# Tuning a nanobody against ribosomal protein uL23

The target is uL23, a protein of the large ribosomal subunit, from Polaromonas sp. The site combines two helices, a short strand and loops that include the C-terminal tail.

Target sequence: MSAVNSKTKFDEGRLMQVLVAPIVSEKATMIADKTNAVTFKVLQDATKFEIKAAVQLMFKVDVQSVAVLNIKGKTKRFGKSVGRRDNIRKAYVTLKPGQELNLGGESA

Starting nanobody: QVQLQESGGGLVQPGGSLRLSCAASGSTYSPPMMGWYRQPPGKQREWVATITLNLNPHYADSVKGRFAISRDNAKNTVYLQMNDLKPEDTAVYYCNARDSEGESWGQGTQVTVSS

Predicted complex (target, then binder):
Amino acid sequence: MSAVNSKTKFDEGRLMQVLVAPIVSEKATMIADKTNAVTFKVLQDATKFEIKAAVQLMFKVDVQSVAVLNIKGKTKRFGKSVGRRDNIRKAYVTLKPGQELNLGGESA
Amino acid sequence: QVQLQESGGGLVQPGGSLRLSCAASGSTYSPPMMGWYRQPPGKQREWVATITLNLNPHYADSVKGRFAISRDNAKNTVYLQMNDLKPEDTAVYYCNARDSEGESWGQGTQVTVSS
Repeated sequence: MSAVNSKTKFDEGRLMQVLVAPIVSEKATMIADKTNAVTFKVLQDATKFEIKAAVQLMFKVDVQSVAVLNIKGKTKRFGKSVGRRDNIRKAYVTLKPGQELNLGGESA
Repeated sequence: QVQLQESGGGLVQPGGSLRLSCAASGSTYSPPMMGWYRQPPGKQREWVATITLNLNPHYADSVKGRFAISRDNAKNTVYLQMNDLKPEDTAVYYCNARDSEGESWGQGTQVTVSS
């Protein structure tokens, strides 16, 4: 697939909200080391095109590909009550070679 | 878990200037995304500006050329210089940070632009 259509008319305010938070875990760190991919929690209605555009715009990097995964919310217990967590949408964003992101690094 | 403290809000005349500050505390890390949102009276909260850890700023069209976002990574502080203020800029301004712990918000600081 060719690059994200960065000339598609996206609302910039929308793109600034698409990336809800970076995900940093032992598994995400291993993925980054092996595949040059970073992981984000994204909006439930975010498309691959929006996610690619957001990462490229916000961090000024070139994105090779985006894969998305929807995770259904787990049942939560609140004392005697049972509730349900919100669903989570993850994005695995593979950067082109020579690109990198500093997600949550320690300050100097 | 980062904690955000805004300051610098107040009452200003149209055409005036204010500088908002937001200090991040609770750890020594610098969030990769920090920014400002605002909630005008009776309206939904709206995006104003974002700055990344590598100092790449982005602005909403309504504030381009008038507002300037900056950050000092050594102090974990983000700033919003607001120039040529207009009555429509009246809002509660919220500092925002997004990092591996999630999204964090400050308590808000009131900016009122009125003659």

On the target, the helices present M16, L57, M58 and F59, the strand runs from V20 to P22, and the tail includes N102 to S107. Numbering is sequential along each chain and follows no antibody scheme.

Every structure and every effect on binding here comes from computation, not experiment. Each mutant is built on and compared with the current lead, the best design so far.

## S30->G

Problem: What follows when S30->G removes a side chain from the binder's CDR1 loop?

Solution: Predicted affinity is about the same, so serine stays. Binder S30's backbone hydrogen bond with target G105 disappears, as do binder T28's bonds to target S107. These links to the tail seem to contribute little here.

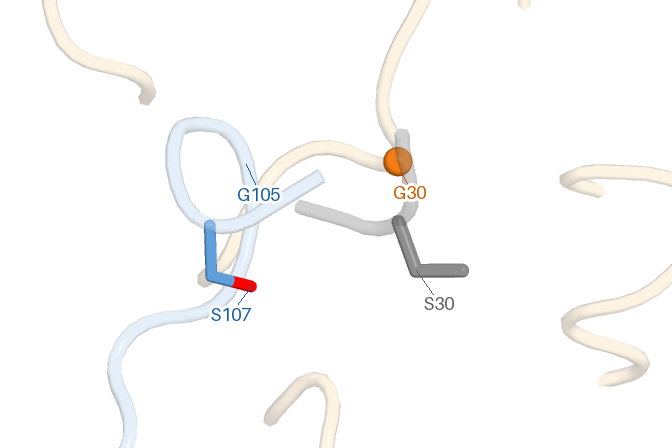
S30->G near target G105 and S107, with the old side chain gray, the new residue orange and the target blue. These views use one predicted model apiece and draw its polar contacts as dashes; only those that persist from model to model count as bonds in the text.

## S30->E

Problem: How does a negative charge, S30->E, fare at the same position?

Solution: The mutant is predicted to bind about equally well and is not kept. Binder E30 only grazes target L103, and the same bonds to target G105 and S107 vanish, again suggesting a tolerant position.

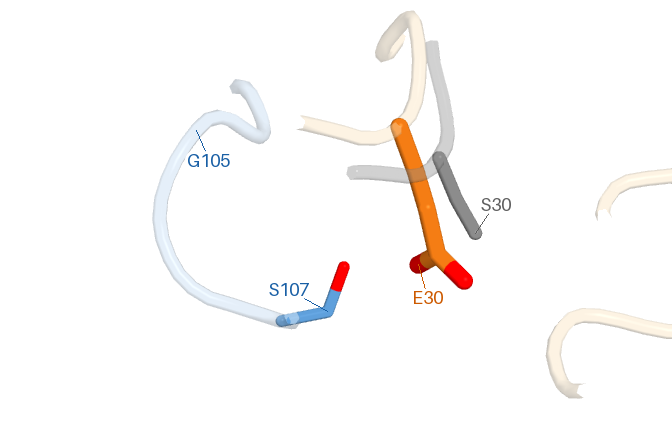
S30->E beside target G105 and S107.

## L53->N and R98->L

Problem: What comes of pairing L53->N in CDR2 with R98->L in CDR3?

Solution: Predicted affinity is lower, and neither is kept. In the current lead, binder L53 just brushes target N102, while binder R98 hydrogen-bonds to the backbone of target M16 and L19. Leucine's side chain cannot make those bonds, a plausible cause, but the mutant has no reliable placement and the two effects are not separated.

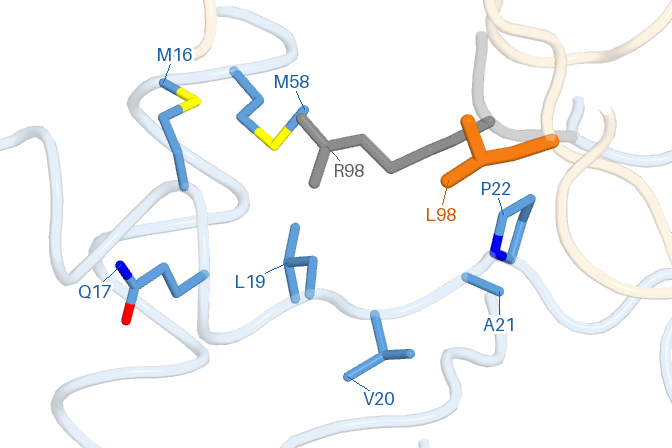
R98->L among target M16, L19 and V20.

## P32->K

Problem: How does CDR1 respond to a long, positive side chain, P32->K?

Solution: The mutation is predicted to destabilize the complex, so proline stays. Binder P32 rests against target L103, a nonpolar neighbor that probably suits a charge poorly. Where the lysine would sit is uncertain.

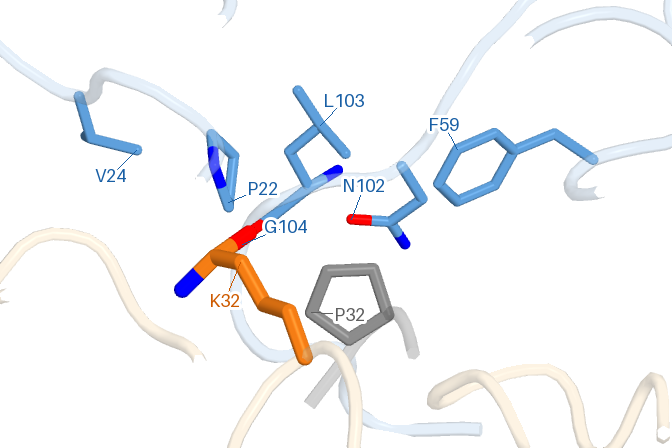
P32->K with target P22, F59 and L103.

## R98->G

Problem: What does R98->G do on its own?

Solution: This mutant is predicted to bind worse and is set aside. Its pose is unresolved, but glycine has nothing to replace arginine's hydrogen bonds to the backbone of target M16 and L19. It may also loosen CDR3.

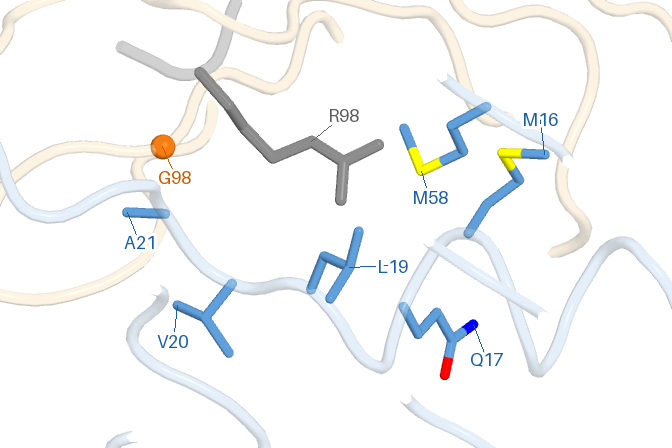
R98->G near target M16, L19 and V20.

## S100->G

Problem: What about glycine two positions along CDR3, S100->G?

Solution: Predicted affinity is higher, and this mutant becomes the current lead. Binder S100 lies against target V24, whereas G100 only skims target P22 and V24, and binder T28 loses its bonds to target S107. The contacts do not explain the gain; glycine may allow an easier backbone conformation.

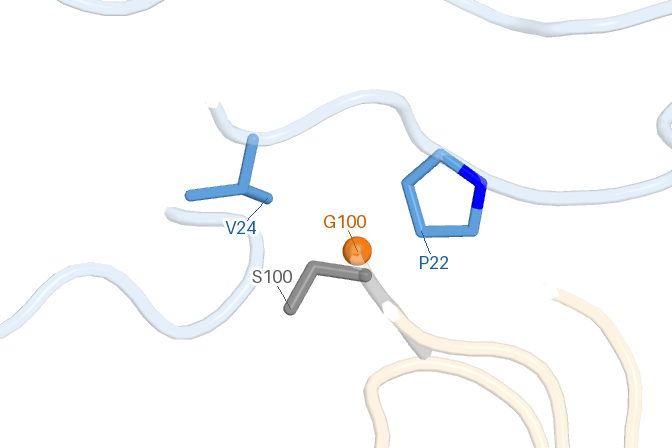
S100->G beside target P22 and V24.

## G102->Q

Problem: What happens when G102->Q adds a polar side chain to CDR3?

Solution: The mutant is predicted to bind far worse, so glycine stays. Binder G102 makes only slight contact with target A21, and the glutamine version yields no trustworthy pose. A side chain may not fit here, or the loop may need glycine's flexibility.

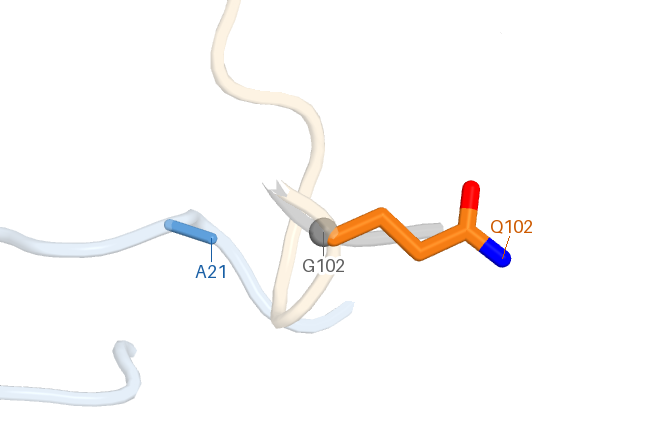
G102->Q laid onto the earlier design's pose, near target A21.

## D99->S

Problem: What is the effect of removing a CDR3 charge with D99->S?

Solution: Predicted affinity is essentially unchanged, and the current lead stands. Both residues lightly touch target A21 and P22, so the charge appears to matter little to the interface.

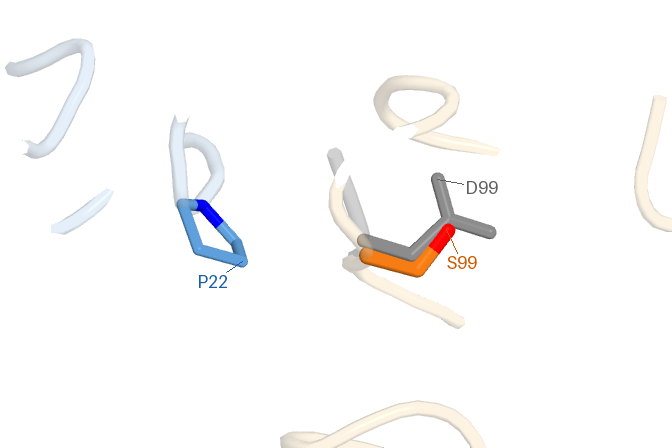
D99->S next to target P22.

## T50->V and R98->I

Problem: How do two nonpolar replacements, T50->V in CDR2 and R98->I, fare together?

Solution: They are predicted to destabilize the complex greatly and are dropped. In the current lead, binder T50 sits against target M16, while binder R98 bonds to the backbone of target M16 and L19 and leans on V20. The mutant cannot be placed reliably. Losing arginine's bonds fits the earlier results, though valine may share the blame.

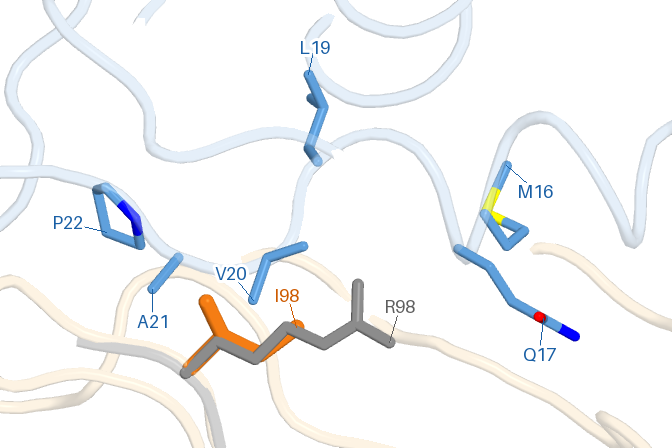
R98->I laid onto the earlier design's pose, near target M16, L19 and V20.

## P32->V and L53->E

Problem: What results from combining P32->V with L53->E?

Solution: The pair is predicted to bind better, and both join the current lead. Binder V32 keeps proline's contacts with target P22 and L103 and adds F59, a good match for a small nonpolar side chain. Where binder L53 hardly reaches target N102, E53 lies against target L103 and hydrogen-bonds to the backbone of G104. Binder T28 and S30 also gain backbone bonds with target S107 and G105, respectively. Either mutation, or both, could account for the gain.

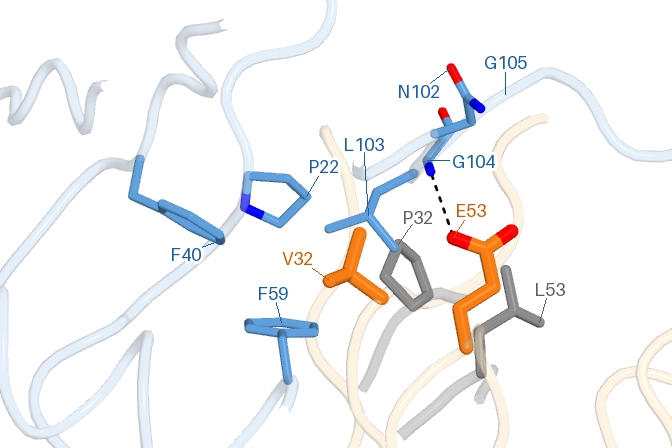
P32->V and L53->E with target P22, F59, L103 and G104.

## Y29->D

Problem: What if Y29->D trades a CDR1 ring for a short acid?

Solution: Predicted affinity is lower, so tyrosine remains. Binder Y29 covers target V24, whereas D29 merely brushes target E106, another acid. The backbone bonds of binder T28 and S30 to the tail also go. Lost nonpolar packing is a likely contributor.

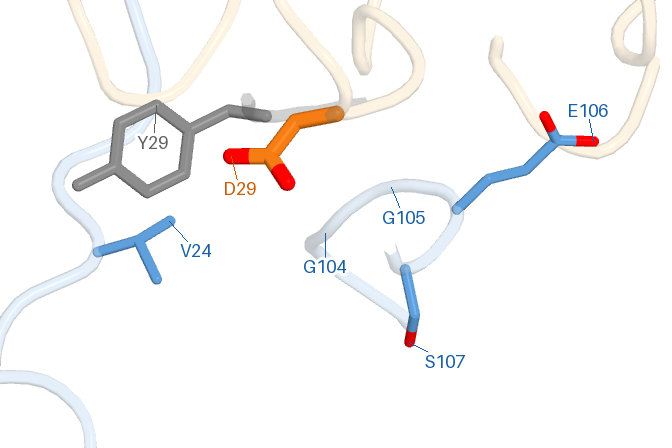
Y29->D near target V24, E106 and S107.

## T28->M and V32->E

Problem: How does CDR1 take T28->M together with V32->E?

Solution: The mutant is predicted to bind much worse and is discarded. In the current lead, binder T28 shares a backbone bond with target S107, and binder V32 nestles among target P22, F59 and L103. Burying a charge there is probably costly, echoing lysine, but the new pose is uncertain and methionine's part is unknown.

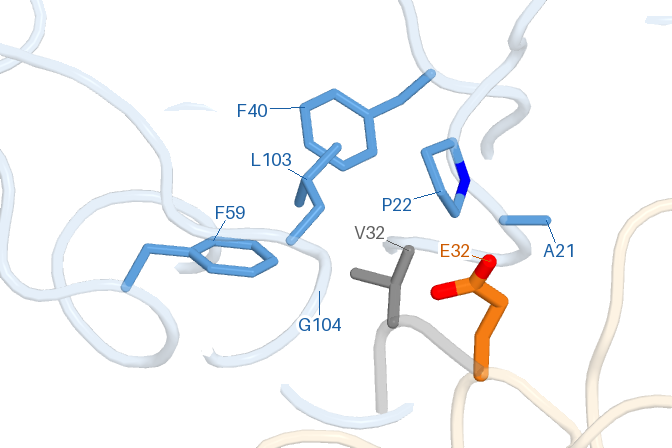
V32->E among target P22, F59 and L103.

## H58->F

Problem: What does exchanging one ring for another, H58->F, do in CDR2?

Solution: It is predicted to stabilize the complex and is carried forward. Binder F58 meets target M16, L57 and M58 as histidine does, but gives up a hydrogen bond to the target M58 backbone. A nonpolar ring may suit this greasy patch well enough to outweigh that loss. Binder D61 also no longer sits near the like-charged target E12, which may help.

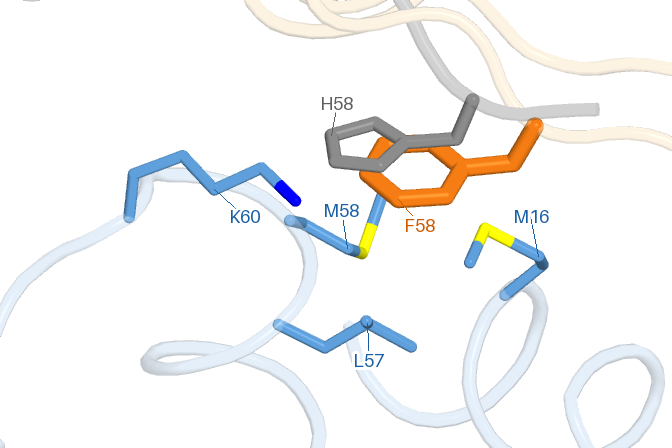
Binder H58->F against target M16, L57 and M58.

## R98->N

Problem: How does a shorter hydrogen-bonding side chain, R98->N, compare?

Solution: Predicted affinity is far lower, and arginine stays. Binder N98 still contacts target V20 and bonds to its backbone, but the bonds to target M16 and L19 are gone. Arginine's reach, and perhaps its charge, seems to matter beyond simply being polar.

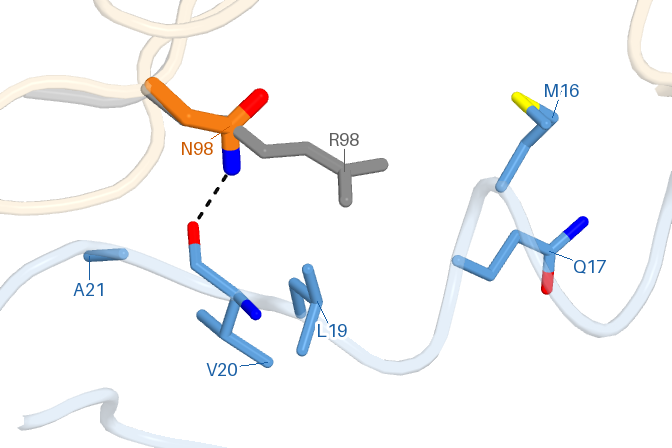
R98->N with target M16, L19 and V20.

## E53->D and G100->H

Problem: What happens when E53->D shortens an acid and G100->H adds a ring?

Solution: This pair is predicted to bind worse and is not kept. Binder D53 only grazes target G104, losing glutamate's hydrogen bond there and its packing against target L103. Binder H100 contacts target P22, V24 and G104 and bonds to the L103 backbone, but binder Y29 leaves target V24 and binder S30 loses a bond to target S107. Histidine may displace tyrosine, aspartate may be too short, or both.

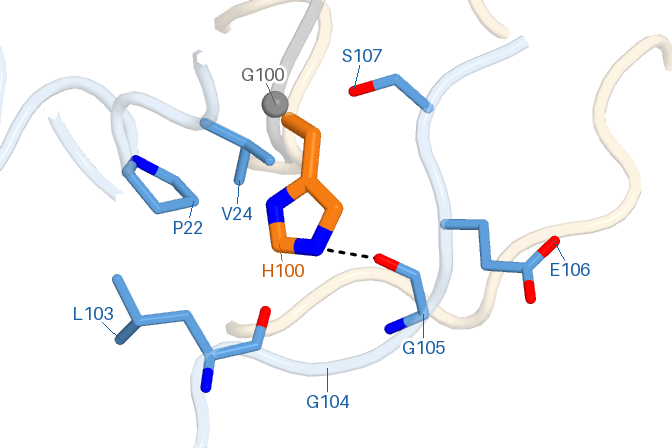
G100->H near target P22, V24, L103 and G104.

## M33->I

Problem: What does a branched side chain, M33->I, change in CDR1?

Solution: Predicted affinity is higher, and the mutation enters the current lead. Binder I33 retains methionine's contacts with target M58 and F59 but loses L19. Contacts alone do not account for this result; a less flexible side chain may cost less to fix in place.

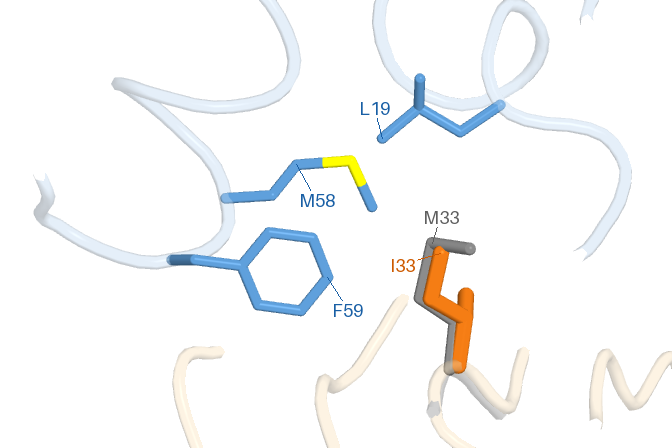
M33->I beside target L19, M58 and F59.

## G102->D

Problem: How does a short acid, G102->D, fare in CDR3?

Solution: It is predicted to destabilize the complex severely and is rejected. Binder G102's light touch on target A21 gives way to no lasting contact. As with glutamine, the cause may be crowding or a changed loop shape.

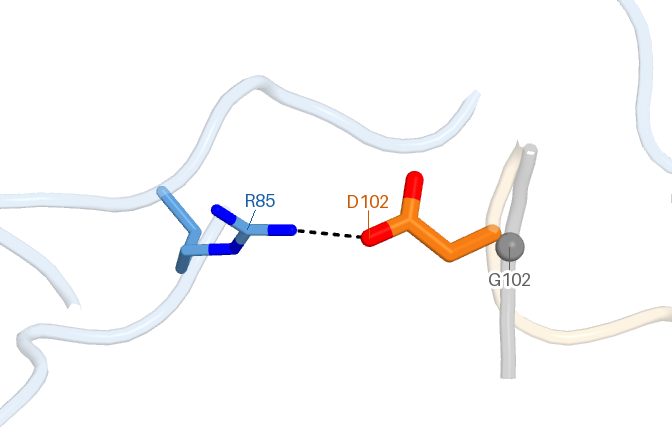
G102->D near target R85, with the old binder laid onto the new pose.

## T52->Y

Problem: What follows when T52->Y puts a large ring in CDR2?

Solution: Predicted affinity is much lower, so threonine stays. Binder T52 tucks against target M58 and F59. Tyrosine may be too bulky for that space, though no dependable pose is available to check.

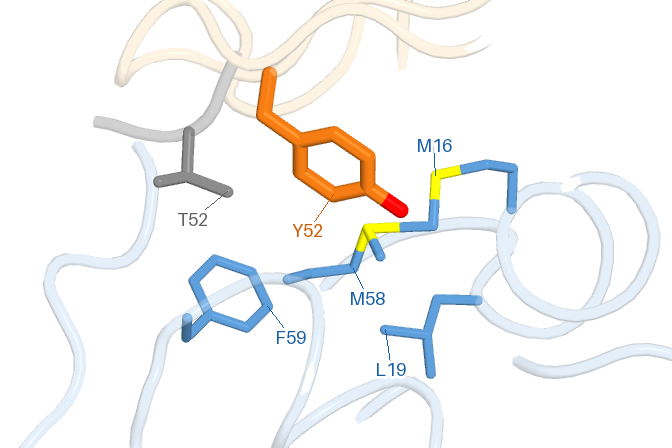
T52->Y with target M16, L19, M58 and F59.

## The final design and what uL23 asks of a binder

The best design carries P32->V, M33->I, L53->E, H58->F and S100->G. It is predicted to bind far better than the starting nanobody, with a confidently modelled interface.

Final sequence: QVQLQESGGGLVQPGGSLRLSCAASGSTYSPVIMGWYRQPPGKQREWVATITENLNPFYADSVKGRFAISRDNAKNTVYLQMNDLKPEDTAVYYCNARDGEGESWGQGTQVTVSS

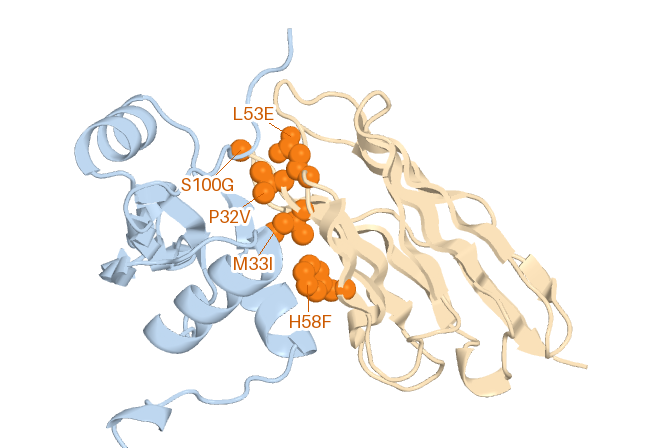
The final complex, with the target pale blue, the binder pale orange and side chains that differ from the start as orange spheres.

The predictions favor closely fitted, mostly nonpolar packing. Binder V32 sits among target P22, F59 and L103, binder I33 and T52 meet target M58 and F59, and binder F58 covers target M16, L57 and M58. Binder W47 and T50 also rest on target M16, though neither is tested alone, and binder Y29 lies over target V24.

The favored polar side chains are long ones that reach the target's backbone. The clearest case is binder R98, bonding to target M16 and L19. Binder E53, bonding to target G104, is supported only by paired mutations. In CDR3, glycine is preferred at 100 and especially at 102, while binder positions 30 and 99 tolerate the changes tried.

On the binder, the predictions argue against replacing R98 or G102, placing a charge at 32, exchanging Y29 for a short acid, or putting a bulky ring at 52.